Reading a minibinder interface on a Clostridium NUDIX hydrolase

The surface this binder covers on a NUDIX hydrolase from Clostridium is made largely of loops, with strands and a short stretch of helix alongside. It mixes aromatic and aliphatic side chains with acidic residues and exposed backbone groups. The binder is a helical miniprotein of 74 residues. All structures and outcomes here are computed estimates of interface quality, and none has been checked by experiment.

Target sequence: MEFPMHIVAAGALVTNERGEVLLVKNPYRGWEFPGGQIENGEDLIEGVTREVFEESGIIIKVDNLVGVYSNTKSYLGWDNETIVPTKVIFDFLATAEGGALKCSEESVEVGWFEKDKVLNMITEPWLLDRAEDMLKFNGEIVYRVYSSRPYEIFRETKL

Starting binder: PPRYLSKSERKAKLKEVNAAMRAVRAKARAKLGLPDDDDDDDDEDLAAMNGDPDYRAAMAPLDLMHMALLSYGI

Predicted complex (target, then binder):
Amino acid sequence: MEFPMHIVAAGALVTNERGEVLLVKNPYRGWEFPGGQIENGEDLIEGVTREVFEESGIIIKVDNLVGVYSNTKSYLGWDNETIVPTKVIFDFLATAEGGALKCSEESVEVGWFEKDKVLNMITEPWLLDRAEDMLKFNGEIVYRVYSSRPYEIFRETKL
Amino acid sequence: PPRYLSKSERKAKLKEVNAAMRAVRAKARAKLGLPDDDDDDDDEDLAAMNGDPDYRAAMAPLDLMHMALLSYGI
Repeated sequence: MEFPMHIVAAGALVTNERGEVLLVKNPYRGWEFPGGQIENGEDLIEGVTREVFEESGIIIKVDNLVGVYSNTKSYLGWDNETIVPTKVIFDFLATAEGGALKCSEESVEVGWFEKDKVLNMITEPWLLDRAEDMLKFNGEIVYRVYSSRPYEIFRETKL
Repeated sequence: PPRYLSKSERKAKLKEVNAAMRAVRAKARAKLGLPDDDDDDDDEDLAAMNGDPDYRAAMAPLDLMHMALLSYGI
């Protein structure tokens, strides 16, 4: 018997010197901020830094933890067969320090966008809410428990 | 329950699937006389390829694997 998978993931709102925000385009979810699964042996900053570089070509400095999110319900993926596991997710503010935009095997587009346009581009409601948390970060850490399909918030507070 | 793939296994498989999809599209473009340019998202080209039963048969299992591998998200 295998134990069920529970994913540790991290995302980042990355800004450049012009105040623009880095987005990557997933072919199924659309535009989103970069991030992904933390691998065994990585700490959170190592993992999010690696994921941002792999997805976008951008080298970052992580600045602040914004939020911790418990995604507590599995759901069916885009193929209507794959079970997407539950996750714990850590989102960070980060500053671009180098690199050049490059797509990955996972992203069909990458780019820098004006900060005030980002919330109109992100389509998945749980990603939109997390992006908003990062854009309005004031030093208080968001804690939210949610499901993705359907999107439902079970708990939300500041820490 | 299905076997879960590790992150590195998913990355390796995605690279294979994307390469296979590129090869199937290149073969279809050559068969149909379509230009091979950087803009593979041309709607007319995609419609032409999707009209070819050999292309559809080759792409269907790749599309399913691609969707599965990219379902995880953040």

In the starting model, the binder's first helix lies along target Gln37, Glu105 and Glu106, while its third helix meets the target loops carrying Tyr28 and Trp78. Both ends of the binder also make contact. Each variant is built from and compared with the working design, meaning the best one so far.

R3N with L70R comes out behind in the prediction. Binder Arg3, in the N-terminal loop, only grazes target Glu2, and asparagine finds no lasting contact. Leu70, on the third helix, rests against target Pro27, Tyr28 and Glu106, with its backbone hydrogen bonded to Arg29. Arginine bonds to the Glu106 backbone but loses Pro27 and puts positive charge near Arg29. Repulsion may contribute, although the two changes cannot be separated.

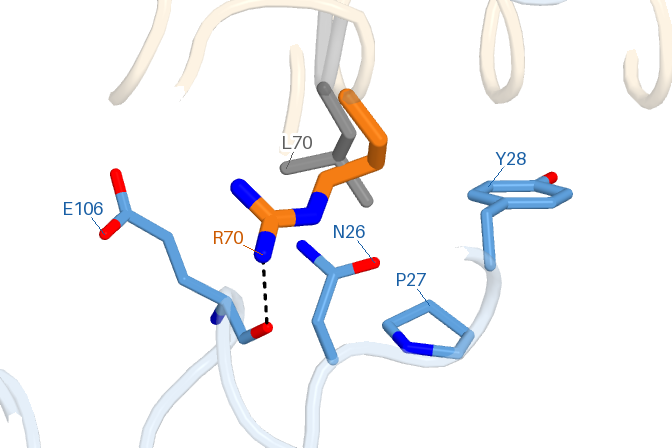
L70R beside target Pro27, Tyr28 and Glu106, with the old side chain gray, the new one orange and target residues blue. Only one of the repeated predictions is pictured each time, with dashes for its possible hydrogen bonds; only those that persist from model to model count as bonds in the text.

L70D alone also falls behind in the prediction. The aspartate hydrogen bonds to target Asn26 and forms a salt bridge with Arg29, but the leucine's packing disappears, as do some first-helix contacts. In this setting, the complementary charge apparently does not repay those losses.

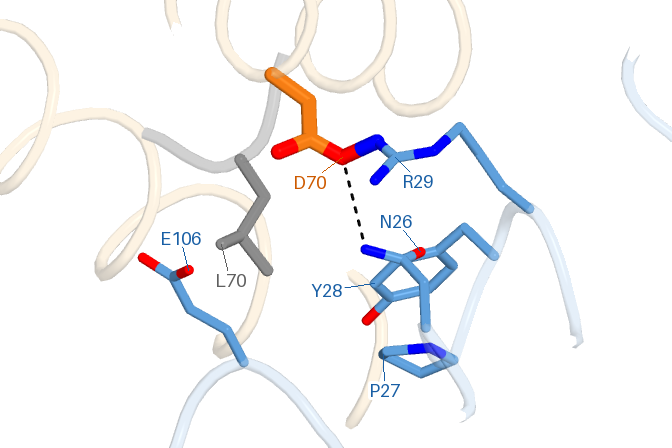
L70D with target Asn26, Tyr28 and Arg29.

With D41Y, the prediction stays level. Neither side chain at this binder loop position holds a contact with the target, which probably explains why exchanging an acid for an aromatic ring matters so little.

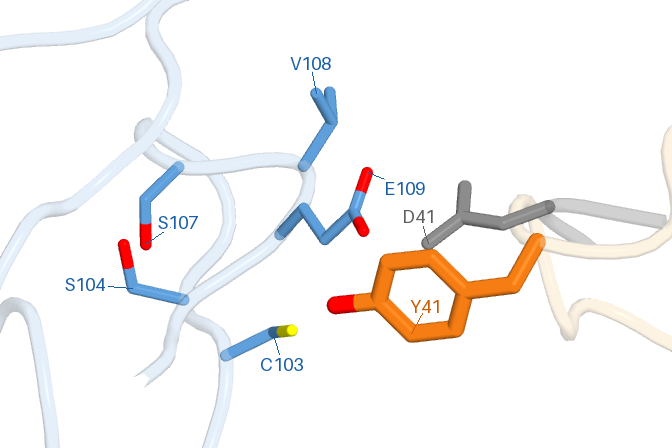
D41Y with target Ser104, Ser107 and Glu109, the old binder overlaid on the new pose.

Combining L14M and L64F puts the variant behind in the prediction. Binder Leu14, on the first helix, lies against target Glu105 and Glu106, while Leu64 on the third only brushes target Asp79. The variant cannot be placed reliably on the target, so no contacts show whether the flexible methionine or the bulky phenylalanine is responsible.

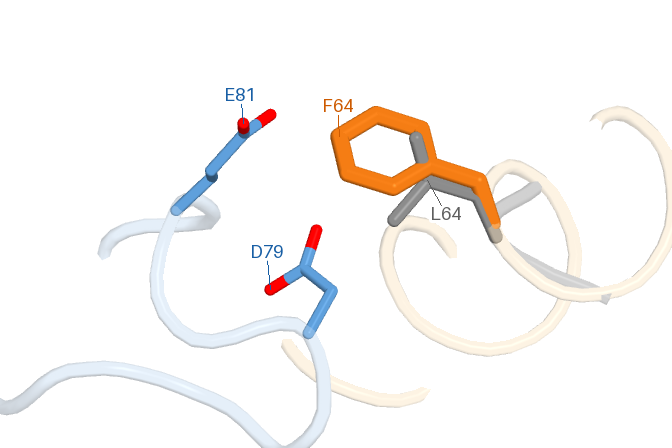
L64F near target Asp79 and Glu81, the variant overlaid on the earlier pose.

L64R plus H66F comes out behind in the prediction too. Binder His66, on the third helix, both touches and hydrogen bonds to target Tyr28. Phenylalanine keeps a ring but lacks the nitrogens for such a bond, and arginine adds charge at the interface edge. Losing the bond is a possible cost, but the variant's placement is too uncertain to tell.

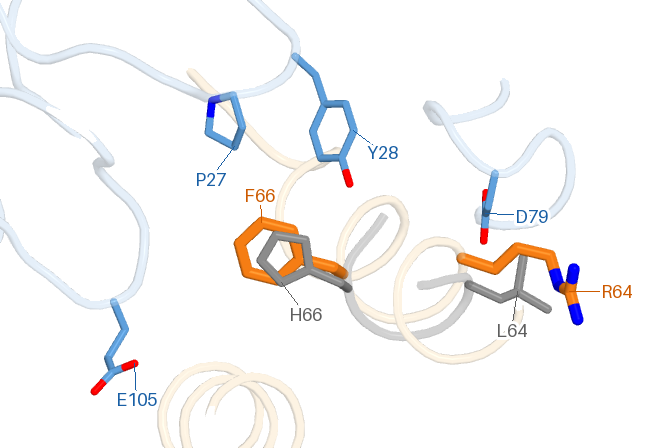
H66F and L64R with target Tyr28, Asp79 and Glu105.

The prediction for L64K with S71I is about even with the working design. Binder Ser71, on the third helix, touches target Gly77 and bonds to the Trp78 backbone. Isoleucine has no hydroxyl and instead leans on target Tyr28 and Trp78, with its backbone bonded to Arg29. The new lysine also reaches Trp78. The binder shifts, and its Tyr72 loses target Pro85 and Lys87, so gains and losses may cancel.

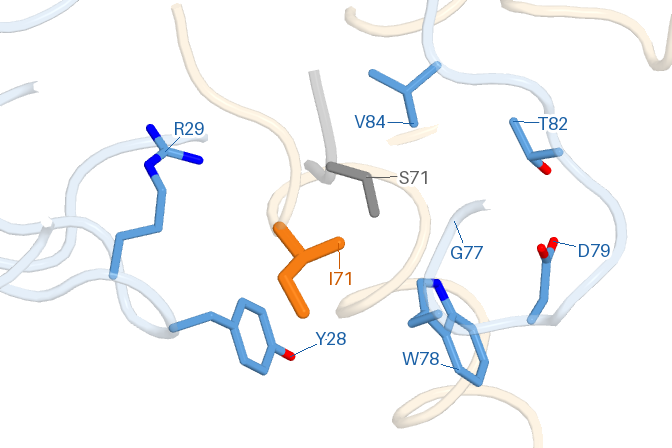
S71I among target Tyr28, Arg29, Gly77 and Trp78.

R22K with L64I likewise comes out level. Binder Arg22, on the first helix, has only a glancing contact with target Glu105, and lysine has no steady partner. Isoleucine settles against target Trp78 and Asp79, more contact than leucine makes, yet the pair brings no predicted advantage.

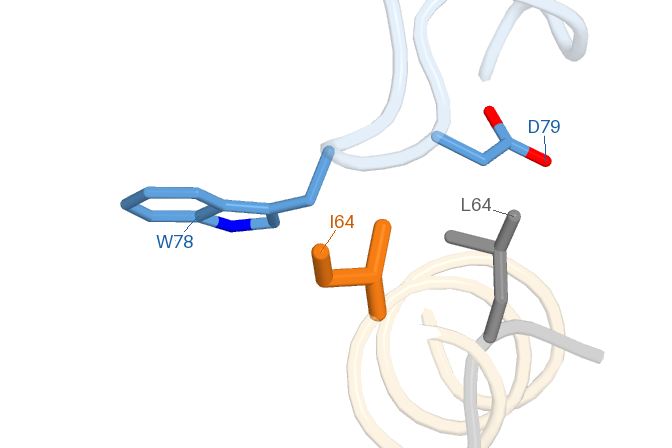
L64I next to target Trp78 and Asp79.

Y4K together with S71N lands behind in the prediction. Binder Tyr4, in the N-terminal loop, covers a nonpolar patch of target Pro4, Met5 and Pro85, which lysine abandons. Binder Asn71 keeps the bond to the target's Trp78 backbone and adds bonds to Asp79 and Thr82. Since the asparagine looks well accommodated, the missing ring is the likelier cause, though it is not tested alone.

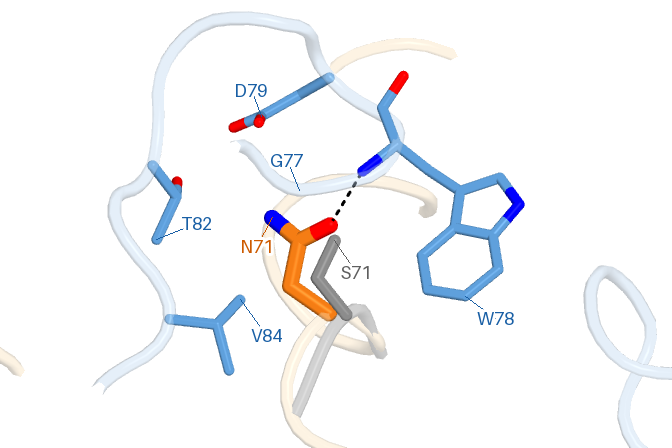
S71N with target Trp78, Asp79 and Thr82.

K11Y with L14Y comes out far behind in the prediction. On the first helix, binder Lys11 forms a salt bridge with target Glu54, despite lying near Arg50, and binder Leu14 meets target Glu105 and Glu106. The changes remove a charge and put large rings on neighbouring turns. Crowding is conceivable, but there is no dependable pose to inspect.

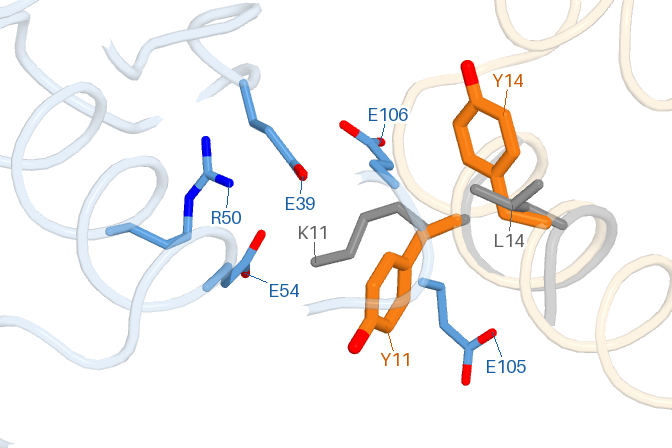
K11Y and L14Y overlaid on the earlier pose, with target Arg50, Glu54, Glu105 and Glu106.

A68T comes out far ahead in the prediction and replaces the starting sequence as the working design. Binder Ala68, on the third helix, touches only target Asp79. Threonine fits against target Gly77, Asp79 and Thr82 and hydrogen bonds to the backbone of Trp78 and Asp79. Its compact combination of methyl and hydroxyl seems to suit this loop, filling space while satisfying backbone groups. Elsewhere, the backbone of binder Ser71 gains a bond to target Lys87. Binder Lys7 and Lys11 lose their salt bridges to target Glu51 and Glu54, suggesting that those are dispensable here.

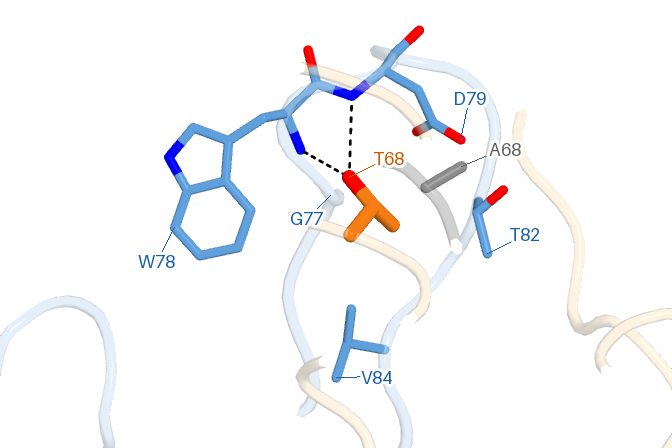
A68T with target Gly77, Trp78, Asp79 and Thr82.

Adding K7R and L70P leaves the variant far behind in the prediction. Binder Lys7, on the first helix, now only skims target Glu39 and Asn40, and arginine preserves its charge. Binder Leu70 still rests on the target's Tyr28 loop. Proline lacks the backbone NH that a helix needs, so distortion of the third helix is a reasonable suspicion, though no trustworthy pose confirms it.

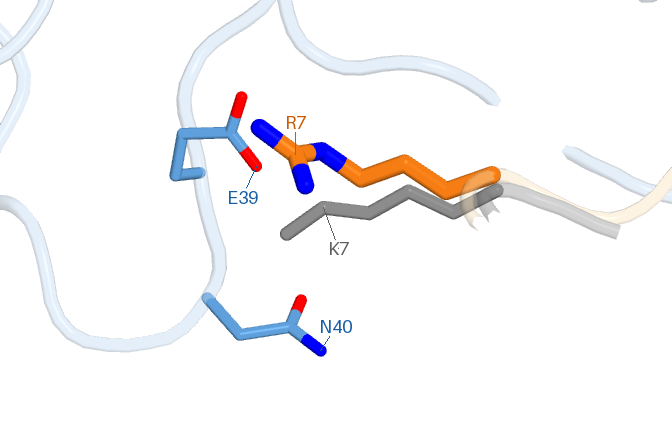
K7R near target Glu39 and Asn40, the variant overlaid on the earlier pose.

The prediction also puts L14E with N18H far behind. Beforehand, on the first helix, Leu14 lightly touches target Glu106 and Asn18 hydrogen bonds to target Glu105. Afterwards the binder sits differently, with the glutamate paired to target Arg29 and the histidine against Tyr28. Binder Asp63 and His66 lose their hydrogen bonds to that tyrosine. An acid facing the target's glutamates may encourage the shift, as might competition from histidine for Tyr28.

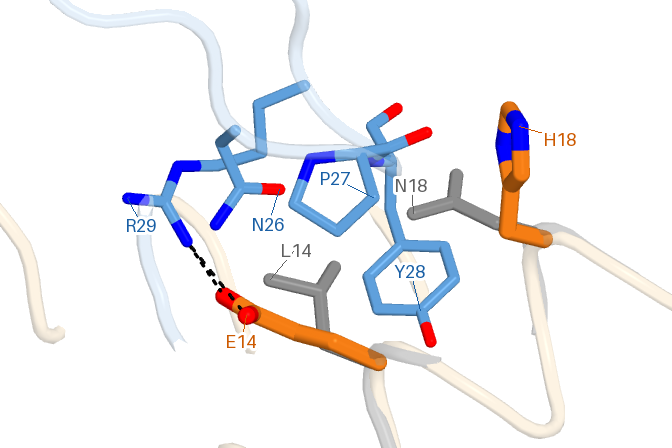
N18H and L14E with target Tyr28 and Arg29, the old binder overlaid on the new pose.

R3K with I74N comes out level. Binder Arg3 now bonds backbone to backbone with target Glu81 and Ile83, and lysine does the same. At the binder's C-terminus, Ile74 lies against target Arg29 and Trp126 in this model, with its backbone bonded to Lys87. Asparagine gives up only Trp126, suggesting that this nonpolar contact counts for little.

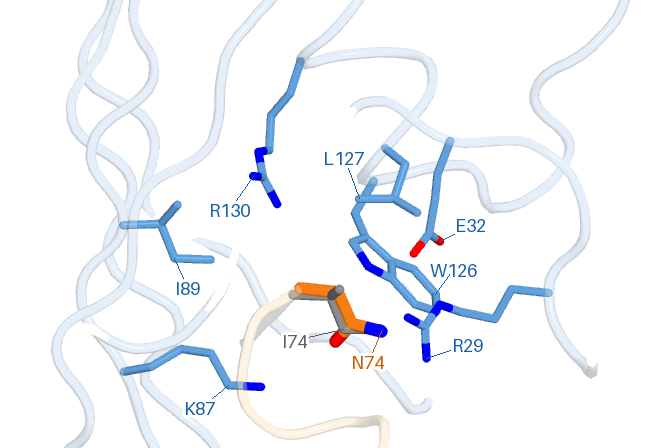
I74N with target Arg29, Lys87 and Trp126.

R22N with I74T makes no real difference to the prediction either. The short, neutral asparagine loses the salt bridge that binder Arg22 now makes with target Glu105. Threonine stays against target Arg29, while its backbone bonds to Trp126 and Tyr146 in place of Lys87. The binder's terminus seems able to use different partners.

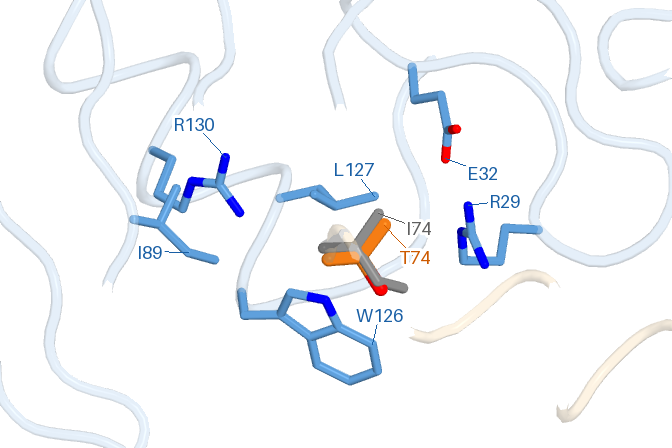
I74T with target Arg29, Trp126 and Arg130.

R10Y with N18Q moves ahead in the prediction, and both changes join Thr68 in the working design. Binder Arg10, on the first helix, hardly reaches target Gln37 and Glu106. Tyrosine lies against Gln37 and hydrogen bonds to it, a natural pairing for an amide that offers both a flat face and polar atoms. Binder Gln18 trades the asparagine's hydrogen bond to target Glu105 for packing, and binder Tyr4 gains a bond to target Ser74. The new tyrosine offers an appealing explanation, but the gain belongs to the pair.

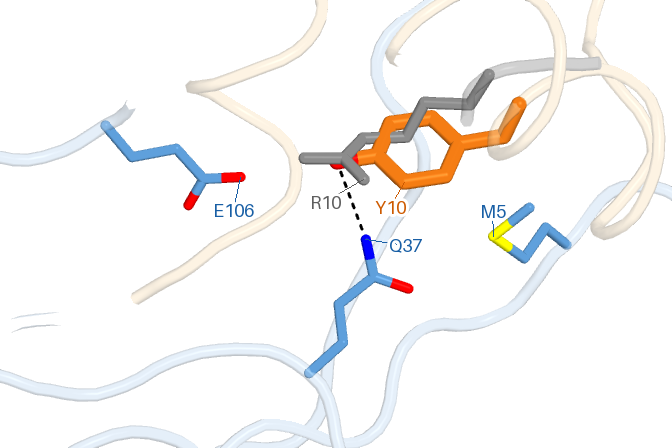
R10Y with target Met5, Gln37 and Glu106.

On its own, R3K ties with the working design in the prediction. The main-chain hydrogen bonds to target Glu81 and Ile83 persist, presumably because either long, basic side chain allows the same backbone shape.

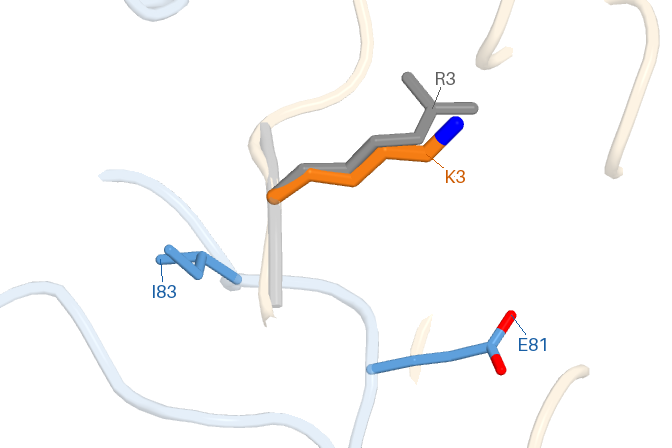
R3K alongside target Glu81 and Ile83.

R3P with T68A drops far behind in the prediction. Proline, which cannot donate a backbone hydrogen bond, loses the pairing with target Glu81 and Ile83 and merely brushes the latter. Alanine keeps contact with target Thr82 but loses the bonds to the Trp78 and Asp79 backbone. Both changes strip contacts from the same target loop. The earlier gain from A68T alone suggests that reversing it matters, while proline's share is unknown.

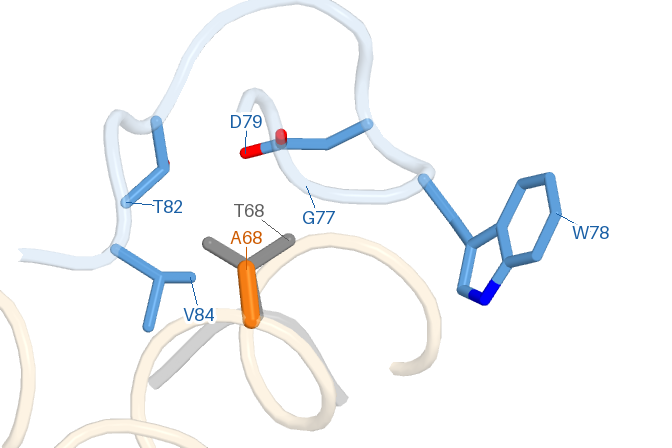
T68A with target Trp78, Asp79 and Thr82.

L70D, now made on the updated working design, comes out level in the prediction. Aspartate again exchanges the leucine's packing for a hydrogen bond to target Asn26 and a salt bridge with Arg29, here close to the like charge of Glu106. Binder Gln18 and His66 gain bonds to target Glu106, and binder Ser71 gains one to target Tyr75. These, or the support of binder Thr68, may explain why a previously costly change is tolerated. Leucine stays.

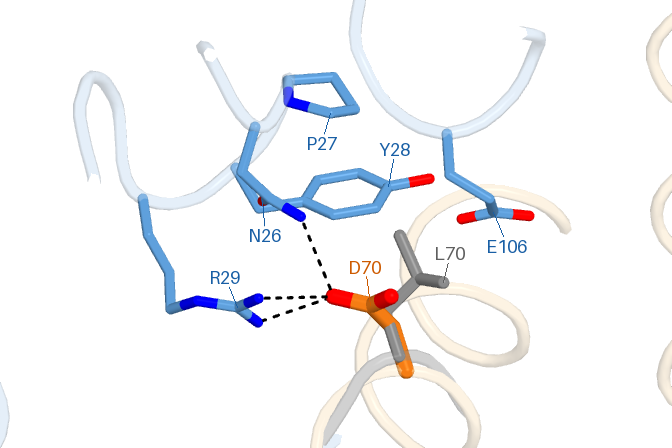
L70D with target Asn26, Arg29 and Glu106.

The best design overall carries R10Y, N18Q and A68T. It comes out far ahead of the start in the prediction, with a confidently modelled interface.

Final binder: PPRYLSKSEYKAKLKEVQAAMRAVRAKARAKLGLPDDDDDDDDEDLAAMNGDPDYRAAMAPLDLMHMTLLSYGI

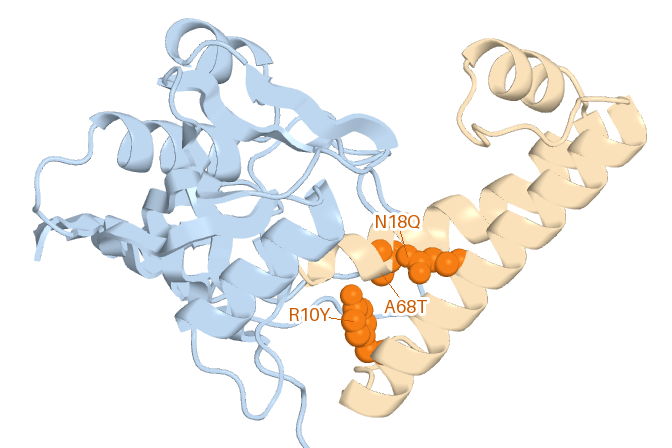
The final complex, with the target pale blue, the binder pale orange and the side chains changed by R10Y, N18Q and A68T as orange spheres.

What the predictions favor most clearly is a close fit to the target loop from Ser74 to Pro85. Binder position 68 does well with threonine, a small side chain that both packs and bonds to the loop's backbone. Position 3 pairs with that loop through its main chain, as either arginine or lysine, while binder Tyr4 and Tyr72 cover nonpolar surface around target Pro85. On the first helix, Tyr10 and Gln18 are favored together, facing target Gln37 and Glu105.

Around target Tyr28, the final model uses hydrogen bonding side chains at binder positions 63 and 66 and nonpolar ones at 67 and 70, although aspartate at 70 is tolerated in the improved design. Binder positions 22, 41 and 74 look permissive for the changes tried. The predictions argue against proline at 3 or 70, arginine at 70 beside target Arg29, removing the ring at 4, and acidic or bulky replacements around 14, with the caution that each of these is seen only alongside another change.